Target, the TusC homolog of Vibrio vulnificus (possibly one domain of the protein): MSQLTYLFRTAPHSHSSGREGVDALLAASAYCEAISVVFIGDGVYQLLAGQQTASILCKDYAPMFKLFDLYDIEHVYVCQQSLQQRGLTSEDLLIEVEVVDTAQLQGVLHNSAQLLSF

Starting design, a 68-residue minibinder: SSEEEAVEVFLALFERYGGGDPERFIRRLINNQEEGMKELRPILDEEDLDSLTRSFYSAVFRFRERLN

Predicted complex (target, then binder):
């Protein structure tokens, strides 16, 4: 019922917060069973395939998003509005995700016992 | 509990990124969280925003106690 939700909201090249978020998820996977991840805003770019992956600092940690299944991350949510505002679809992303609208995102966050932003 | 789990995450991150300065690290945690909550404000009602804010600060307070 209670869960920790990890929010990724910044572009991969803006500063080190994306790396810290991935390290936080790795640490949590050893202690927590109910982990959800939400990408919103510019954070959706962290999952972008192609040119972004090849040319920026997310090269150092982008492959780690592909390992979420191995770390027992229950849900990877991506904000639909954030994708649409940036001209993206789930087909542009490195991994399979659950694209959620505002009402679905409200429900995820309503059920979160802790939210950690990176 | 979810609070204890958050504290363990903060401890792990402090070990790797804290640079031995707990108060600077805590300010960074709070700044990041405040920016995240601003981005979520159009999505969440005030009750959920308040609940998540209280939970976060409770975890920060407990984390600070663990560091002395």
């Amino acid at each position: 019922m209670s869960q920790l939700t990890y929010l990724f909201r910044t572009a991969p090249h803006s500063h080190s917060s994306g790396r810290e978020g991935v390290d936080a998820l790795l640490a949590a996977s050893a202690y927590c069973e109910a982990i959800s991840v939400v990408f919103i805003g510019d954070g959706v770019y962290q999952l972008l395939a192609g040119q972004q992956t090849a040319s920026i600092l997310c090269k150092d940690y982008a492959p780690m998003f592909k390992l979420f299944d191995l770390y027992d991350i229950e849900h990877v949510y991506v904000c639909q509005q954030s994708l649409q505002q940036r001209g993206l679809t789930s087909e542009d992303l490195l991994i399979e995700v659950e694209v959620v609208d505002t009402a679905q995102l409200q429900g995820v966050l309503h059920n979160s016992a802790q939210l950690l932003s990176f | 509990s979810s609070e204890e789990e958050a504290v363990e995450v903060f401890l792990a991150l402090f070990e790797r990124y804290g640079g031995g300065d707990p108060e600077r690290f805590i300010r960074r945690l709070i700044n990041n969280q405040e920016e995240g909550m601003k981005e979520l404000r159009p999505i969440l009602d005030e009750e959920d925003l308040d609940s998540l804010t209280r939970s976060f600060y409770s975890a920060v307070f407990r984390f600070r106690e663990r560091l002395n």

The site combined helices and strands of the target. The binder's first helix lay across target residues E20 to C32 and reached Q114, L116 and F118. Its second helix faced target L7, R9, I40, L105 and L109, and its third met the stretch from H110 to L115. All structures and effects on binding described here were computed, and none was measured. Substitutions are in the binder, and each design was compared with the working design, the best one up to that point.

## Design 1: position 5

E5->D left computed binding about the same. On the first helix, both glutamate and the shorter aspartate rested against target C32, so this contact apparently did not need the extra length. The starting sequence remained the working design.

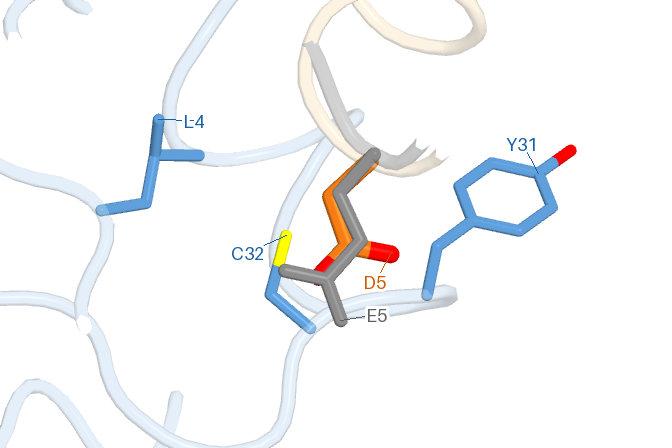
Binder E5->D near target L4, Y31 and C32, with the old side chain gray, the new one orange and target residues blue. Each close-up shows one of several predicted models, with close polar atoms joined by dashes; the discussion ignores those that don't recur across predictions.

## Design 2: positions 13, 48 and 52

With L13->M/D48->S/L52->E, computed binding hardly moved. On the first helix, methionine kept leucine's contacts with target A24 and F118 and exchanged D23 for E20. On the third, serine preserved aspartate's hydrogen bond to target H110, while E52 lost touch with target S112 but hydrogen-bonded to the L115 backbone. Gains and losses may have cancelled, and the set was not kept.

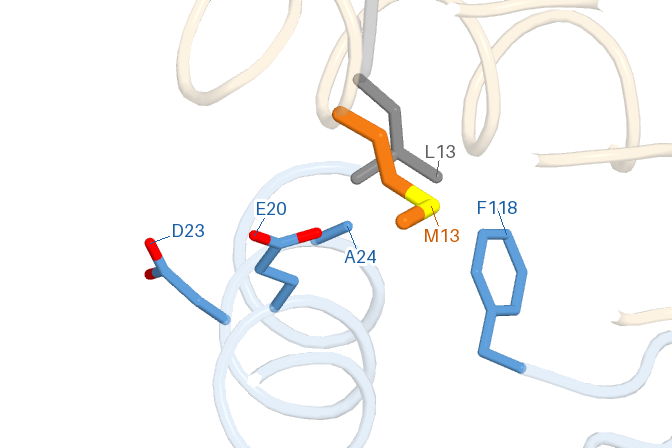
Binder L13->M with target E20, D23, A24 and F118.

## Design 3: positions 35, 40 and 56

E35->D/L40->G/F56->S was expected to be a much weaker binder. It could not be placed reliably on the target, so its new contacts were unknown. Previously, binder E35 had leaned on target R9, L40 had met L7 and L109, and F56 had grazed Q114 to L116. Removing two large hydrophobic side chains could have harmed both the interface and the binder's fold, but no single substitution could be blamed.

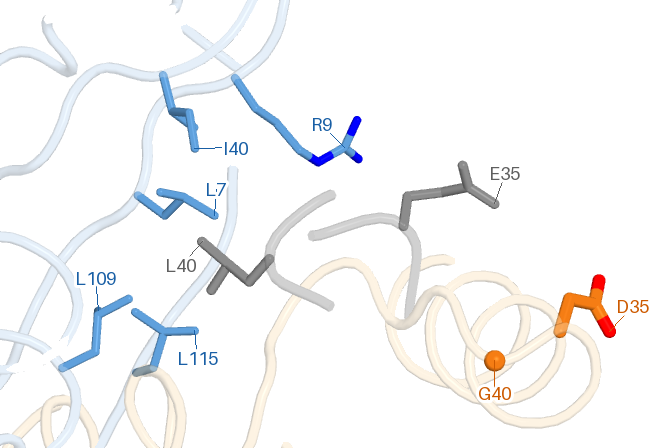
Binder L40->G and E35->D, laid onto the earlier design's pose, with target L7, R9, I40, L109 and L115.

## Design 4: position 56

F56->W made no appreciable difference to computed binding. Like phenylalanine, tryptophan on the third helix only skimmed target Q114, L115 and L116, although binder L52 gained a contact with Q114. The larger ring was tolerated but not adopted.

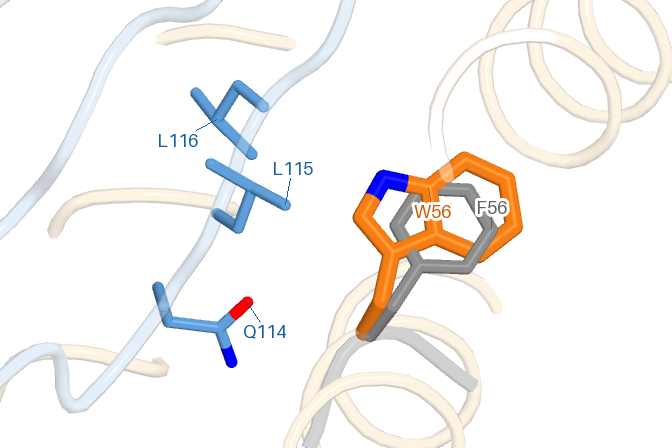
Binder F56->W beside target Q114, L115 and L116.

## Design 5: position 55

Computed binding also held steady with S55->T. Threonine retained a hydroxyl, and with it the hydrogen bond to the backbone of target A113. The bond from the binder's backbone to target Q114 survived too. The added methyl group seemed to offer little, and serine stayed.

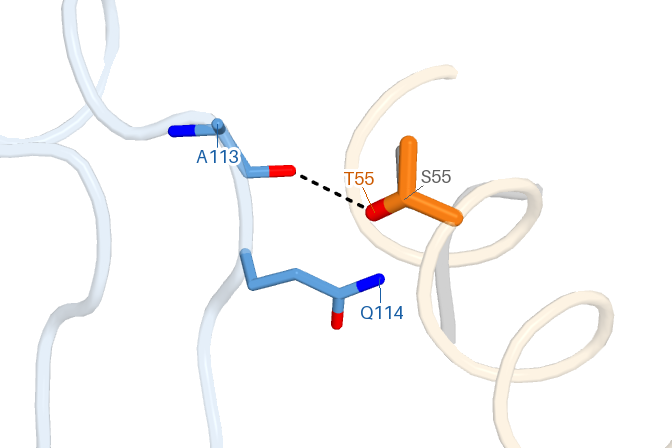
Binder S55->T with target A113 and Q114.

## Design 6: position 36

G36->T was expected to be a stronger binder. Glycine, in the second helix, had come only loosely near target L7, R9 and S117. Threonine sat against R9 and S117 and hydrogen-bonded to both. Binder N32 also gained hydrogen bonds to those residues, while binder Q33 lost its bond to the S117 backbone.

A small side chain with a hydroxyl probably suited this spot because it filled empty space while giving the polar groups around it a partner. This became the working design.

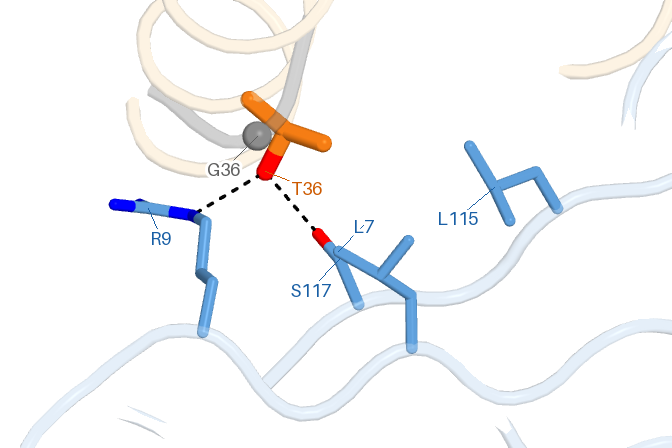
Binder G36->T among target L7, R9, L115 and S117.

## Design 7: position 48

D48->L sent computed binding sharply down. Aspartate, on the third helix, had touched target H110 and hydrogen-bonded to it, whereas the leucine variant had no dependable docked position. Serine had kept that bond in design 2, where computed binding was maintained. Together, these results suggested that the position needed a small hydrogen-bonding group more than a negative charge. D48 was retained.

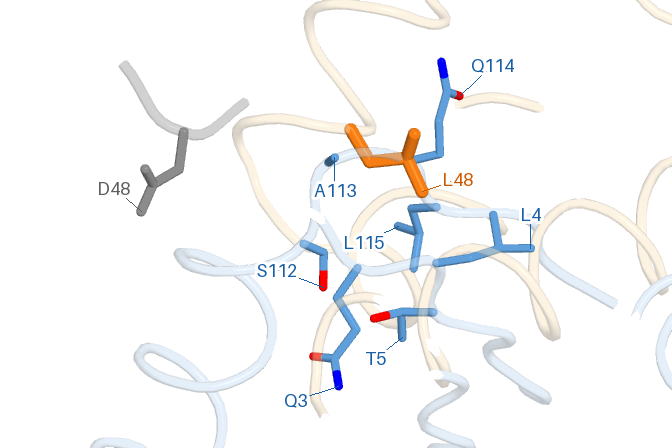
Binder D48->L, laid onto the earlier design's pose, with target Q3, L4, T5 and S112 to L115.

## Design 8: position 2

S2->Q was expected to bind about as well as the working design. Serine, at the start of the first helix, had touched target Q114. Glutamine also reached target S2, Q3, L4 and A113, hydrogen-bonding to the backbone of target S2. Meanwhile, binder E8 lost contact with target Y31, and binder Y17 no longer rested on target D23. The wider reach brought no net benefit and was not kept.

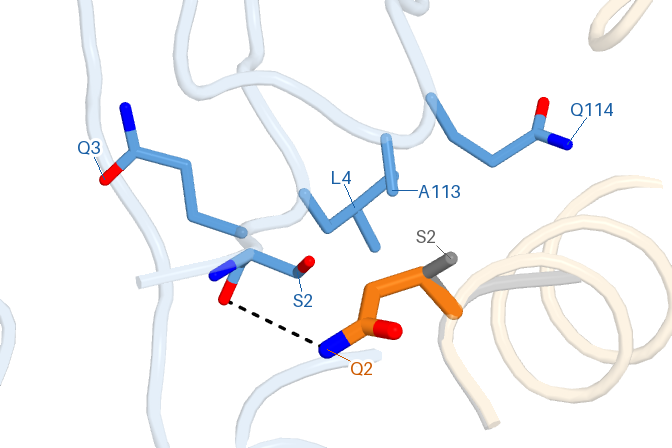
Binder S2->Q with target S2, Q3, L4, A113 and Q114.

## Design 9: positions 3, 8 and 36

For E3->P/E8->Y/T36->V, computed binding went far down, and no trustworthy complex emerged. Binder E3 had brushed target Q114, and E8 had lain against target Y31. Valine resembles threonine in shape but lacks the hydroxyl for bonding to target R9 and S117. That loss was a plausible cause, though proline or tyrosine in the first helix could also have been responsible.

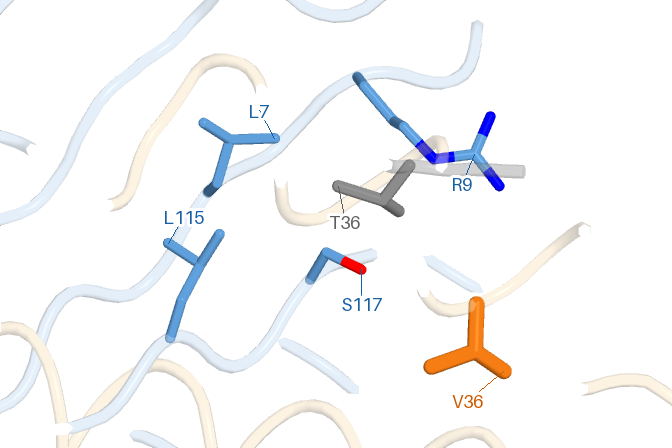
Binder T36->V, laid onto the earlier design's pose, with target L7, R9, L115 and S117.

## Design 10: positions 32, 36 and 39

N32->Y/T36->E/E39->Y was expected to be a far weaker binder. On the second helix, Y32 gave up asparagine's hydrogen bonds to target R9 and S117 and touched target S17 instead. E36 formed a salt bridge with R9 and still bonded to S117. Y39 stayed against target R9 and I40 but lost glutamate's salt bridge. Binder Q33 also lost its bond to the target L115 backbone.

The new salt bridge evidently did not make up for the other changes, perhaps because the wider polar network had been disrupted.

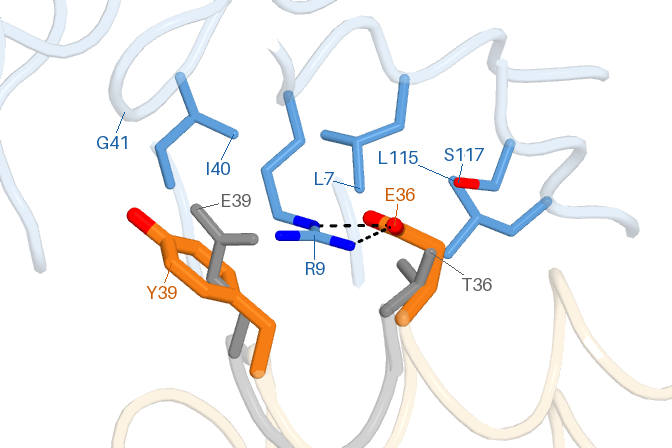
Binder T36->E and E39->Y with target L7, R9, I40, G41, L115 and S117.

## Design 11: positions 2, 6 and 35

Computed binding dropped steeply with S2->L/A6->Y/E35->W. Binder L2 touched target L4 in place of Q114. Binder Y6 kept alanine's contacts with target Q114 and L116 and added a hydrogen bond to the L115 backbone. W35, like glutamate, scarcely reached target R9.

Elsewhere, binder Q33 lost its own bond to that backbone, and binder E39 and L40 lost contact with target I40 and L109, respectively. The added bulk may have unseated the second helix, though the substitution responsible was not isolated.

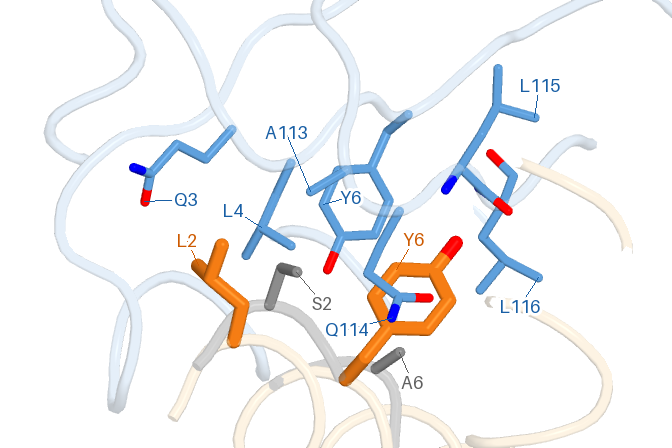
Binder A6->Y and S2->L with target Q3, L4, Y6 and A113 to L116.

## Design 12: positions 32, 44 and 59

N32->V/L44->F/A59->Y was also expected to bind much more weakly, and its placement was uncertain. Valine could not supply asparagine's side-chain hydrogen bonds to target R9 and S117. Binder L44, in a loop, had rested on target L109, and A59 had been at the fringe of target Q114. Either new ring might have caused crowding. As in design 10, the loss of N32 was only one of several suspects.

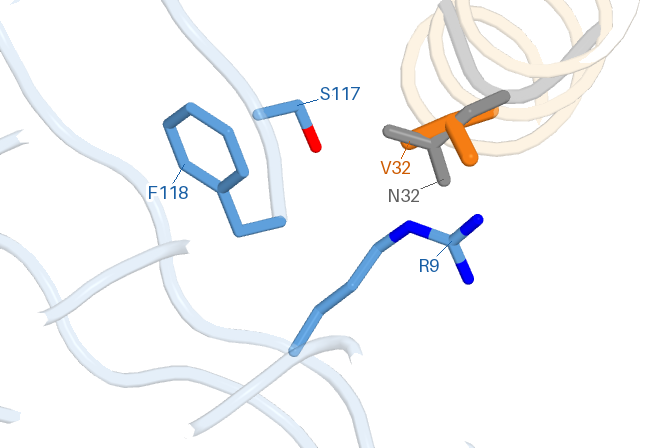
Binder N32->V with target R9, S117 and F118.

## Design 13: position 12

A12->L left computed binding essentially level. Leucine on the first helix turned alanine's faint contact with target A27 into a firm one, but binder V9 and Y17 no longer rested against target A28 and D23, respectively. There appeared to be room here, yet hydrophobic bulk alone gave no advantage, and it was not carried forward.

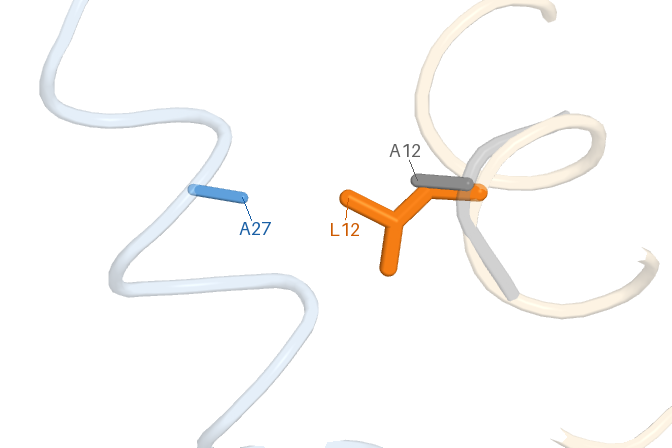
Binder A12->L facing target A27.

## Design 14: positions 3, 10 and 13

E3->M/F10->L/L13->I lowered computed binding greatly and gave no credible binding arrangement. Binder E3 had been peripheral, but F10 had covered target L116, and L13 had nestled against target E20, A24 and F118. Losing an aromatic ring and introducing a beta-branched residue may have spoiled the fit of the first helix, although their effects could not be separated from that of M3.

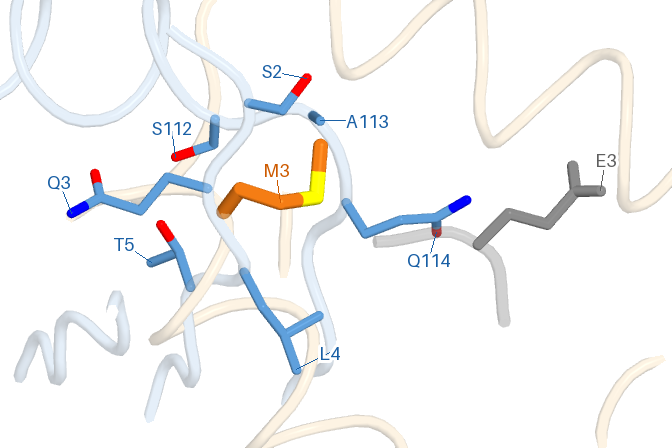
Binder E3->M, laid onto the earlier design's pose, with target S2 to T5 and S112 to Q114.

## Design 15: position 40

L40->A was expected to be a weaker binder. Leucine had reached from the second helix to target L7 and L109, whereas alanine made only glancing contact with those residues and target I40. Binder I43 gained a contact with L109, without offsetting the loss. This hydrophobic patch probably needed a substantial side chain to fill it, which also fitted the outcome with glycine in design 3. Leucine stayed.

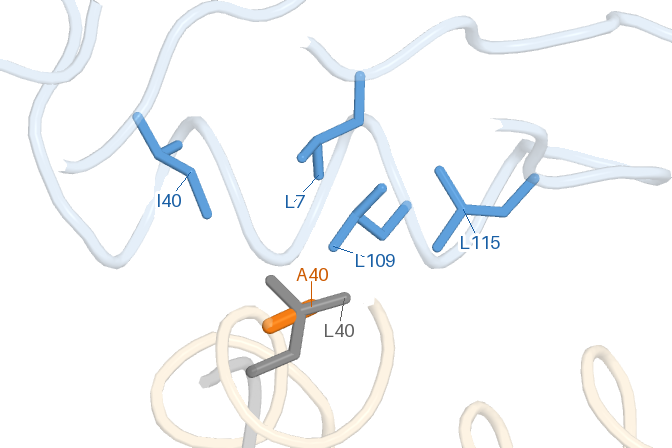
Binder L40->A with target L7, I40, L109 and L115.

## Design 16: positions 9, 12 and 15

With V9->S/A12->Y/E15->R, all on the first helix, computed binding went up. Binder S9 traded valine's nonpolar contacts with target A24, A28 and L116 for hydrogen bonds to target Y6 and Y31. Binder Y12 stretched across target D23, A24 and A27 and hydrogen-bonded to D23, which leucine had not done in design 13. Position 15 had no persistent target contact before or after. Binder E5 lost touch with target Y31, and binder Q33 lost its bond to the target L115 backbone.

The new hydroxyl groups offered a reasonable explanation, but no substitution was tested alone. All three entered the working design.

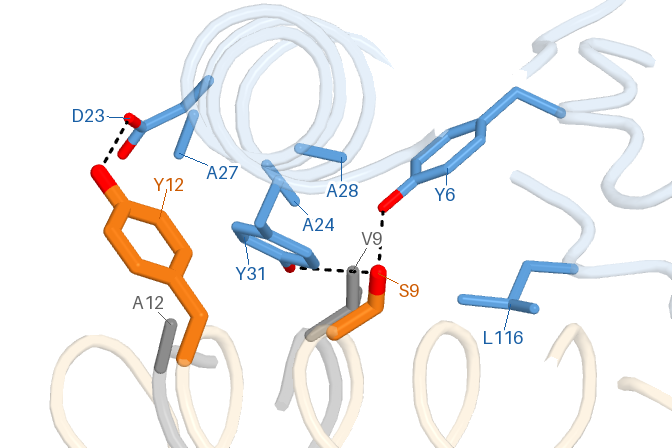
Binder V9->S and A12->Y with target Y6, D23, A24, A27, A28, Y31 and L116.

## The final design and the target's preferences

The best design overall carried V9->S/A12->Y/E15->R/G36->T. It had a confidently modelled interface and was expected to be a much stronger binder than the starting design.

Final sequence: SSEEEAVESFLYLFRRYGGGDPERFIRRLINNQEETMKELRPILDEEDLDSLTRSFYSAVFRFRERLN

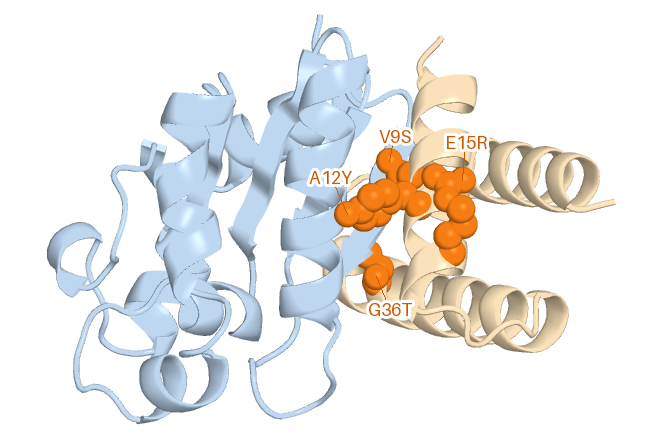
The final complex, with the target pale blue, the binder pale orange and side chains that differ from the start as orange spheres.

The predictions most clearly favored three features, each supported by a single substitution: threonine at binder position 36 bonding to target R9 and S117, a hydrophobic side chain as substantial as leucine at 40 near target L109, and a small polar residue at 48 bonding to target H110.

Evidence from combined substitutions favored S9 toward target Y6 and Y31, together with Y12 toward target D23. It also supported keeping binder N32 and E39 around target R9, and F10 and L13 over target L116 and F118. Positions 2, 5, 55 and 56 accepted the single replacements tried without a predicted gain.

The predictions argued against shrinking binder L40 or making position 48 hydrophobic and, less certainly, against stripping polar partners from target R9 and S117 or adding several bulky residues at once.